Student: The target is the ankyrin repeat domain-containing protein from Archaea, and its sequence is: MGKARLSEESLRKNILTFSSTGERERFESSMHDYLLSVGNAADLSMPLSTHDPRTPLLCAIAANSETFTKRLLELGVKPTKTELANAALNPRIRKILEARGFAFPR
The binder is an 86-residue minibinder, and its starting sequence is: SRKKRKLAAKLFRLIDRDVRRAYNRLRKDPKKLKKALKKVFRKYLKIAMKNGLVGEVLAFQQGAVNELGDPAAAEAFDEFLDDIAA

This is the structural model for those sequences.
Amino acid sequence: MGKARLSEESLRKNILTFSSTGERERFESSMHDYLLSVGNAADLSMPLSTHDPRTPLLCAIAANSETFTKRLLELGVKPTKTELANAALNPRIRKILEARGFAFPR
Amino acid sequence: SRKKRKLAAKLFRLIDRDVRRAYNRLRKDPKKLKKALKKVFRKYLKIAMKNGLVGEVLAFQQGAVNELGDPAAAEAFDEFLDDIAA
């Protein structure tokens, strides 16, 4: 029979890890299970805790991952203003967000 | 890495300290408060860029500002984000 399902918190931590490492299949598996449990990706925009500010998008940007940044945006993860500013400091990531219609201040 | 995590924890405490100090000193003068806070934000952004911690530091700064509940402080950070994203 199947194994005990991972908690929402465990799935979020896995998604954070795989956004950072670029492990595509593990990311997709964890994301699939997360979406089945939670129903959408909206809460992935929230920091893990007060002392751990990581979000999947923060991890993908820090890893300079164009692929995972695009994927997270496709899944409906909305960047916060802080994440947009972080992305703006990385020319390759900035272009990805601009291509998806996110505006940056002049 | 372990060194990055230790630095991040230190930066969290220093950012909280410096934001609170500026607020406690200047809460009655919104213009001076905004200027002082922006100096704090720029100081730690510079350190963050050198150490690959930009996302973390910006999030720590947002958190510290949110704890104040002060409109001028919130505006200062909002303007700072606009400046760095320009």

Tutor: Nothing here has been tested at the bench; both the structures and the effects on binding are a model's predictions.

Student: The first variant is Gln62→Glu, in the binder's helix 3. What does the added negative charge do?

Tutor: It is expected to be a weaker binder, so the starting design stays the incumbent. Gln62 only grazes the target's Thr82, while Glu62 hydrogen-bonds to it. Elsewhere, the binder's Phe12, Leu58 and Phe60 lose contacts with the target's His51, Thr82 and Pro53. Perhaps one new polar contact does not repay that lost packing.

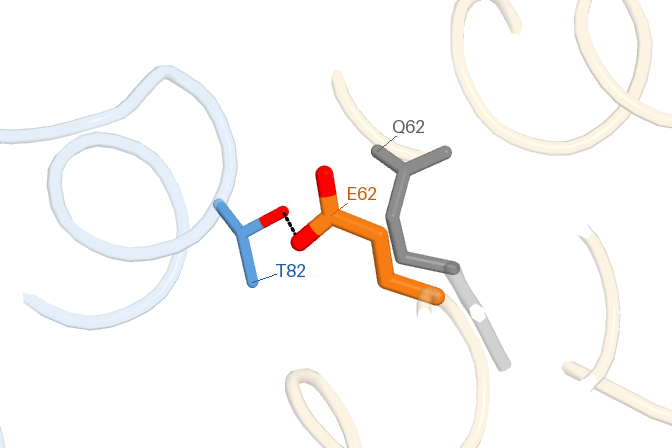
Binder Gln62→Glu, with the old side chain in gray, the new one in orange and the target's Thr82 in blue. Each close-up shows one of several predicted models, with close polar atoms joined by dashes; the text counts only contacts that most of the models share.

Student: Next is Ala36→Gly, in helix 2 of the binder. Does it matter?

Tutor: The calculation favors it, and Gly36 joins the incumbent. Neither residue has a steady contact with the target, so any effect must be indirect. The binder's Phe77 now packs against the target's Thr82, while the binder's Ala85 loses its contact with the target's Ala85. These small shifts do not really explain the gain.

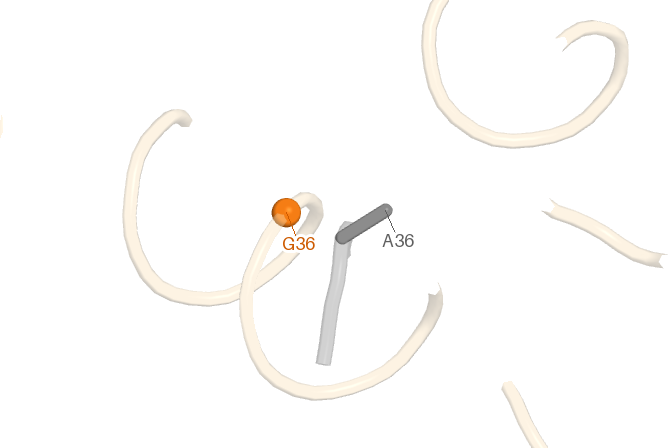
Binder Ala36→Gly, with no target residue close enough to be drawn.

Student: Now two substitutions together: Gly63→Lys in helix 3 and Ala86→Asp at the binder's C-terminal end. How does the pair fare?

Tutor: Predicted affinity is lower, and neither is kept. Yet Lys63 reaches the target's Pro53, Asp86 rests against the target's Arg106, and the binder's Lys4 and Glu56 gain hydrogen bonds to the target's Ser20. Against that, the binder's Val54 and Glu56 lose packing on the target's Asn86 and Pro53. The contacts do not settle why the balance is unfavorable, or which substitution is at fault.

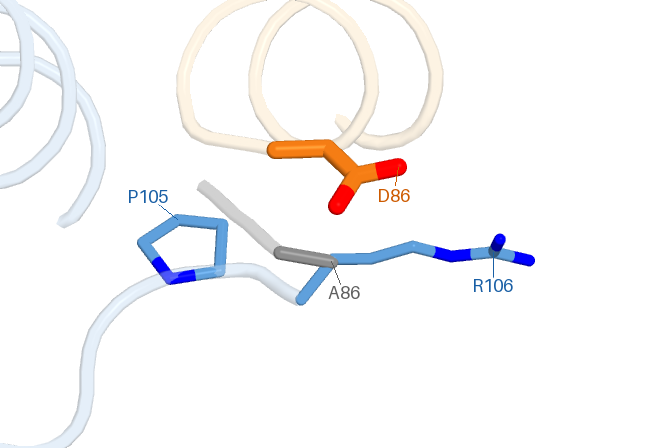
Binder Ala86→Asp, with the target's Pro105 and Arg106.

Student: What about Ala22→Val in helix 1 with Ala85→Glu in helix 4?

Tutor: This variant is predicted to be strongly deleterious, so the incumbent stands. Ala22 has no steady target contact. Ala85 packs on the target's Pro105, and its backbone hydrogen-bonds to the target's Arg94. The model finds no reliable placement for the variant, so its new contacts cannot be read. A charged side chain probably suits the nonpolar proline poorly, but the two substitutions are not separated.

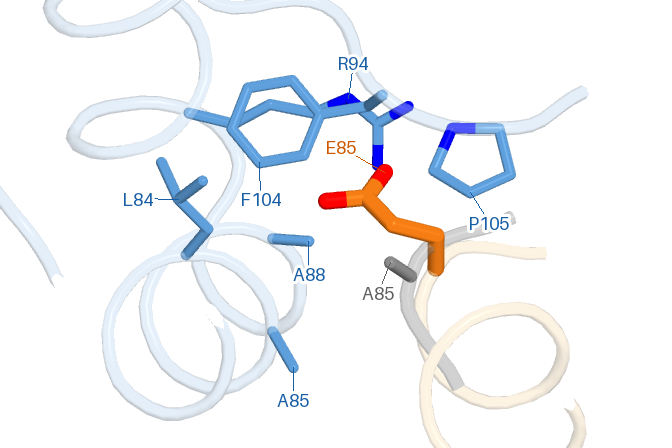
Binder Ala85→Glu, laid onto the earlier design's pose, with the target's Leu84, Ala85, Ala88, Arg94, Phe104 and Pro105.

Student: Then Glu56→Gln in helix 3 and Phe77→Arg in helix 4?

Tutor: Predicted affinity is much lower, and both are dropped. In the incumbent, Glu56 packs on the target's Pro53 and Leu58, and Phe77 on the target's Thr82. The variant's pose is too uncertain to show what replaces them. One substitution removes a negative charge and the other swaps an aromatic ring for a positive charge; either could hurt.

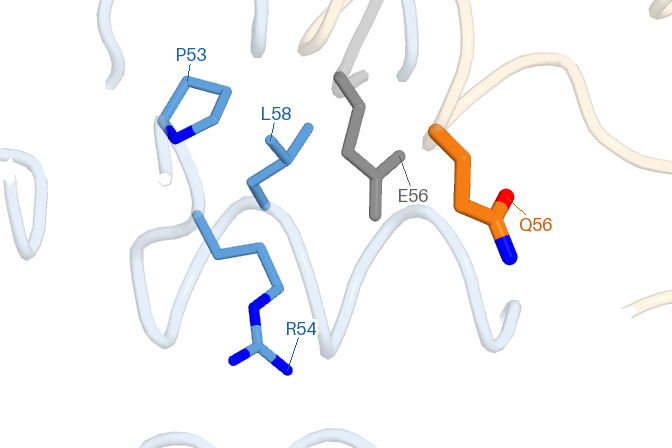
Binder Glu56→Gln, with the target's Pro53, Arg54 and Leu58.

Student: Here Gly63→Lys returns, this time beside Leu58→Ser, also in helix 3. Does the new partner change the result?

Tutor: Yes, the pair is expected to be a stronger binder and becomes the incumbent. Leu58 packs on the target's Thr82 and Asn86; Ser58 gives up that packing but hydrogen-bonds to Asn86. Lys63 touches the target's Pro53, where Gly63 has no steady contact. The binder's Lys4 and Glu56 also gain hydrogen bonds to the target's Ser20. A small polar side chain plausibly suits polar Asn86, though the pair shares the credit.

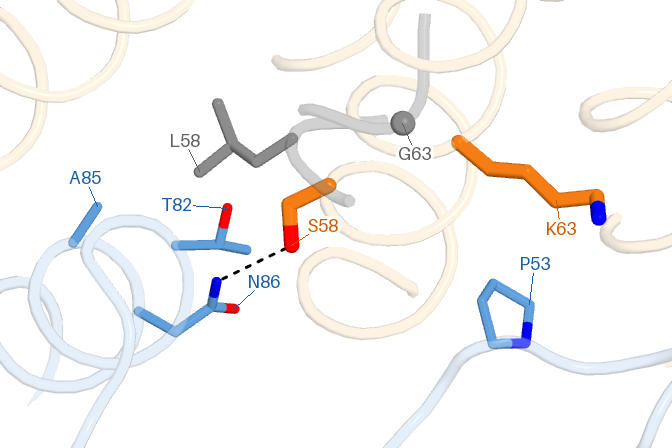
Binder Leu58→Ser and Gly63→Lys, with the target's Pro53, Thr82, Ala85 and Asn86.

Student: What follows from Glu56→Ser in helix 3 with Asp82→Arg in helix 4?

Tutor: The calculation disfavors this pair heavily, and the incumbent holds. Glu56 now forms a salt bridge with the target's Arg54 and a hydrogen bond to the target's Ser20, while Asp82 forms a salt bridge with the target's Lys81. The variant has no dependable pose, but the charges suggest a reason: Ser56 cannot pair with Arg54, and Arg82 would repel Lys81.

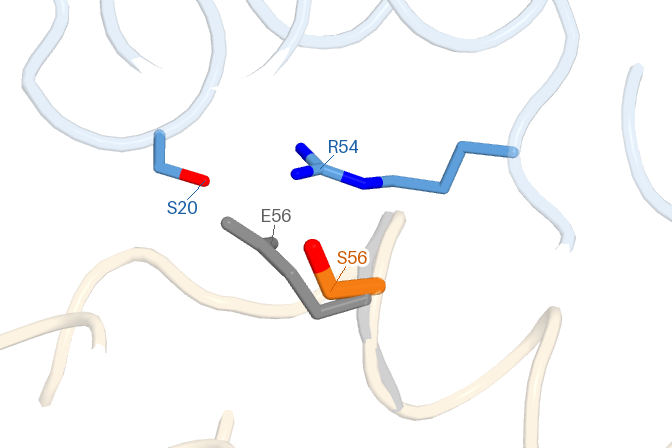
Binder Glu56→Ser, laid onto the earlier design's pose, with the target's Ser20 and Arg54.

Student: Lys63→Gly takes one of the incumbent's substitutions back on its own. Is Lys63 needed?

Tutor: Apparently so: without it, the variant is expected to be a much weaker binder. Lys63 packs on the target's Pro53, and Gly63, with no side chain, does not. The backbone hydrogen bond from the binder's Gly55 to the target's Asn86 disappears too. This isolates Lys63 as valuable alongside Ser58, and it stays.

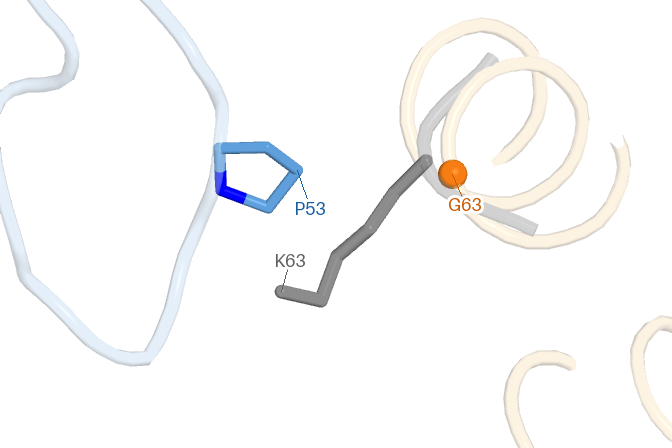
Binder Lys63→Gly, with the target's Pro53.

Student: Next come Ala59→Gly in helix 3 and Asp78→Thr in helix 4.

Tutor: Together they are predicted to be severely deleterious, so neither is carried forward. Ala59 packs on the target's Pro53, and Asp78 lies lightly against the target's Lys81. No trustworthy pose emerges for the variant. Losing a small nonpolar group beside proline and a negative charge near lysine may both contribute.

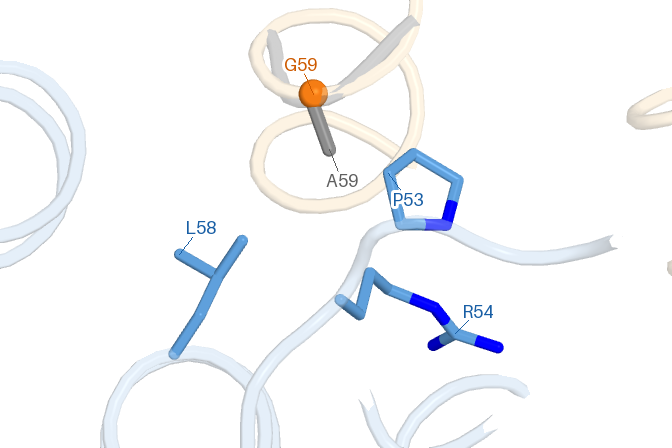
Binder Ala59→Gly, laid onto the earlier design's pose, with the target's Pro53, Arg54 and Leu58.

Student: Could position 85 take an aromatic? The variant is Ala85→Tyr, with Gln62→Ser in helix 3.

Tutor: Predicted affinity falls sharply, and the incumbent remains. Gln62 now hydrogen-bonds to the target's Thr82, and Ala85 still packs on the target's Pro105. The variant's placement is unclear, so how either new side chain sits is unknown. The shorter Ser62 may not reach Thr82, and Tyr85 may be too bulky, but the pair cannot be split.

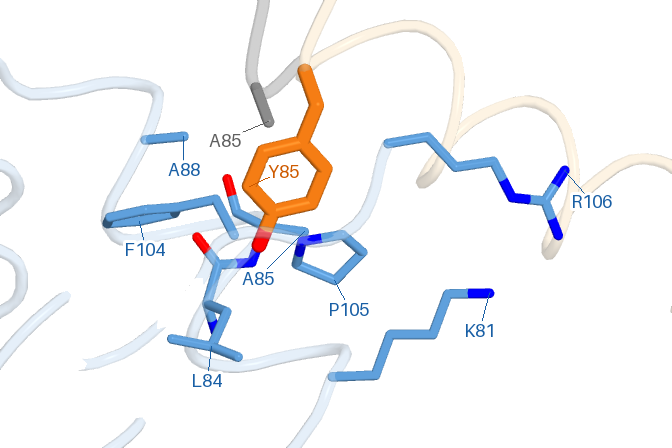
Binder Ala85→Tyr, with the target's Lys81, Leu84, Ala85, Ala88, Phe104, Pro105 and Arg106.

Student: Ala85→Glu comes back with a different partner, Ala59→Ser. What happens?

Tutor: This one, too, is strongly disfavored by the calculation, and nothing changes in the incumbent. Ala59 packs on the target's Pro53 and Ala85 on the target's Pro105. The model cannot place the variant with confidence. Both substitutions add polarity or charge next to a proline, a likely mismatch.

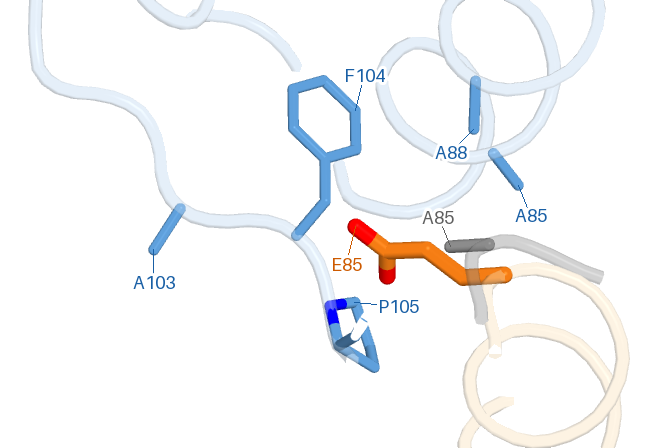
Binder Ala85→Glu, laid onto the earlier design's pose, with the target's Ala85, Ala88, Ala103, Phe104 and Pro105.

Student: How about two neighbors in helix 3, Val54→His and Glu56→Thr?

Tutor: The variant is expected to bind far more weakly, so both are rejected. His54 packs on the target's Leu89, and Thr56 hydrogen-bonds to the target's Ser20 and Arg54. But Thr56 has no charge, so the salt bridge to Arg54 is gone, and the binder's Lys4 loses its hydrogen bond to the backbone of Ser20. The lost charge pairing is a plausible cause, not an isolated one.

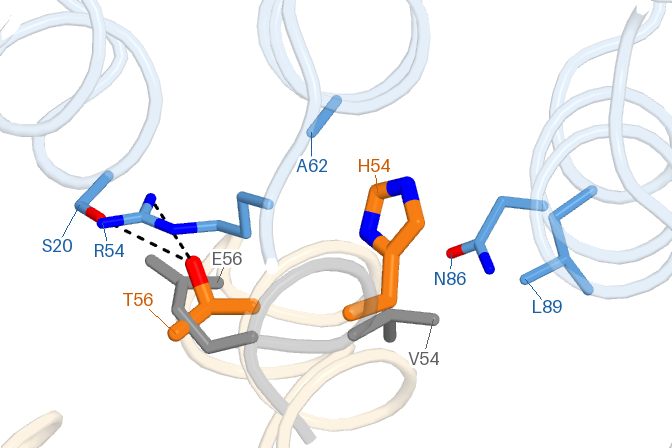
Binder Glu56→Thr and Val54→His, with the target's Ser20, Arg54, Ala62, Asn86 and Leu89.

Student: Now Glu56→Asp, which keeps the charge, is combined with Ala85→Met in helix 4.

Tutor: The pair is predicted to be beneficial and becomes the incumbent. Asp56 keeps the salt bridge to the target's Arg54 and the hydrogen bond to the target's Ser20. Met85 gives up the backbone hydrogen bond to the target's Arg94 but packs on the target's Lys81, Leu84, Ala85, Ala88, Phe104 and Pro105. That wider nonpolar contact probably helps, though Asp56 may share the credit.

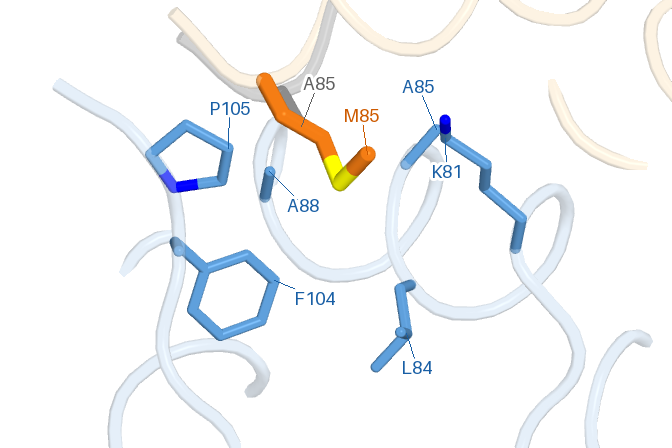
Binder Ala85→Met, with the target's Lys81, Leu84, Ala85, Ala88, Phe104 and Pro105.

Student: Would methionine also work at position 59? The variant is Ala59→Met alone.

Tutor: No, predicted affinity is far lower, and Ala59 stays. Met59 touches the target's Pro53, Arg54 and Leu58, whereas Ala59 touches only Pro53. More contact does not bring a better prediction here; the larger side chain may crowd the site.

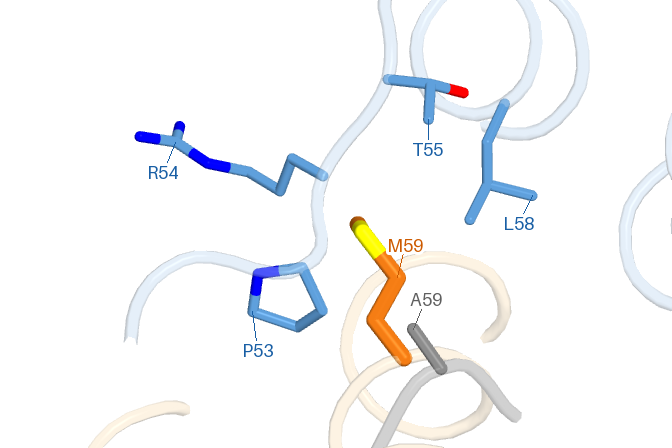
Binder Ala59→Met, with the target's Pro53, Arg54, Thr55 and Leu58.

Student: And Met85→Trp, a larger nonpolar side chain at position 85?

Tutor: It is predicted to be markedly deleterious, so Met85 is retained. Trp85 still packs on the target's Lys81, Leu84, Ala85 and Pro105 but loses Ala88 and Phe104, and the binder's Leu81 loses the target's Ala85. A bulky, rigid ring system may fit less well than flexible methionine.

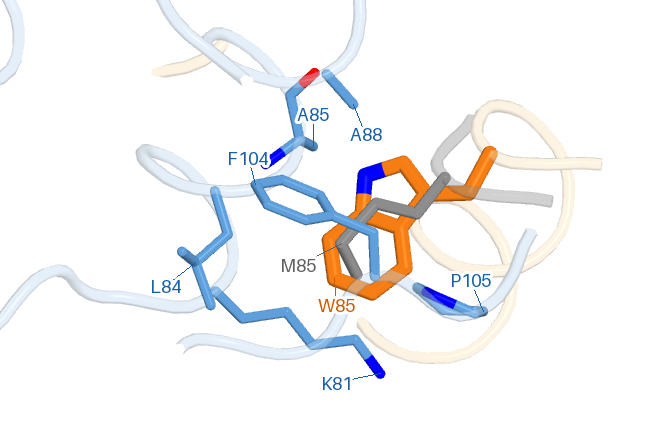
Binder Met85→Trp, with the target's Lys81, Leu84, Ala85, Ala88, Phe104 and Pro105.

Student: Asp56→Glu and Ser58→Leu restore two starting residues in helix 3. Does the incumbent tolerate that?

Tutor: The calculation comes out heavily against it, and Asp56 and Ser58 remain. Glu56 keeps the contacts Asp56 makes with the target's Ser20 and Arg54. Leu58 packs on the target's Asn86 but cannot hydrogen-bond to it through its nonpolar side chain, and the backbone hydrogen bond from the binder's Gly55 to Asn86 is lost as well. Those losses point toward position 58, without proving it.

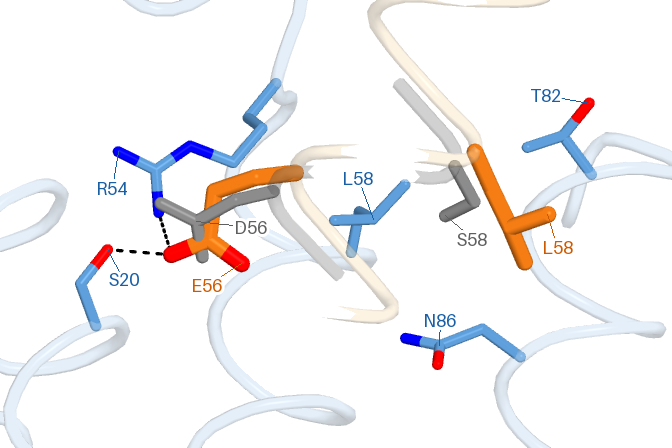
Binder Asp56→Glu and Ser58→Leu, with the target's Ser20, Arg54, Leu58, Thr82 and Asn86.

Student: Which design is the overall best?

Tutor: It is the incumbent with Ala36→Gly, Glu56→Asp, Leu58→Ser, Gly63→Lys and Ala85→Met, predicted to bind far more strongly than the start: SRKKRKLAAKLFRLIDRDVRRAYNRLRKDPKKLKKGLKKVFRKYLKIAMKNGLVGDVSAFQQKAVNELGDPAAAEAFDEFLDDIMA

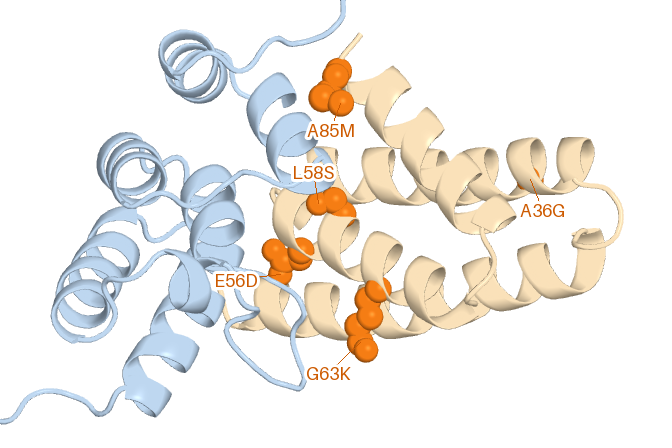
The whole complex, with the target in pale blue, the binder in pale orange and the side chains that differ from the start as orange spheres.

Student: So what does this target want from a binder?

Tutor: The predictions favor matching each patch with its own chemistry. Facing the target's Ser20 and Arg54, position 56 wants a negative charge: every uncharged replacement scores poorly, though always with a partner, and Asp over Glu is not settled alone. Asp78 and Asp82 suit the target's Lys81, so losing or reversing those charges looks risky.

Near the target's Pro53, position 59 wants a small alanine. Methionine alone is strongly disfavored; glycine and serine fail only in combinations. Lys63 is clearly worth keeping alongside Ser58, whose hydrogen bond to the target's Asn86 seems preferable to leucine's packing. Gln62, which hydrogen-bonds to the target's Thr82, is best left alone: glutamate is predicted to be worse, and serine fails in a pair.

At position 85, the target's Leu84, Ala88, Phe104 and Pro105 favor a flexible, nonpolar methionine. Tryptophan is clearly disfavored there, and glutamate and tyrosine appear only in failing pairs. Gly36 helps from outside the interface, for reasons the contacts do not show. Above all, avoid judging a substitution by its number of contacts: Met59 gains some and is still predicted to be much worse.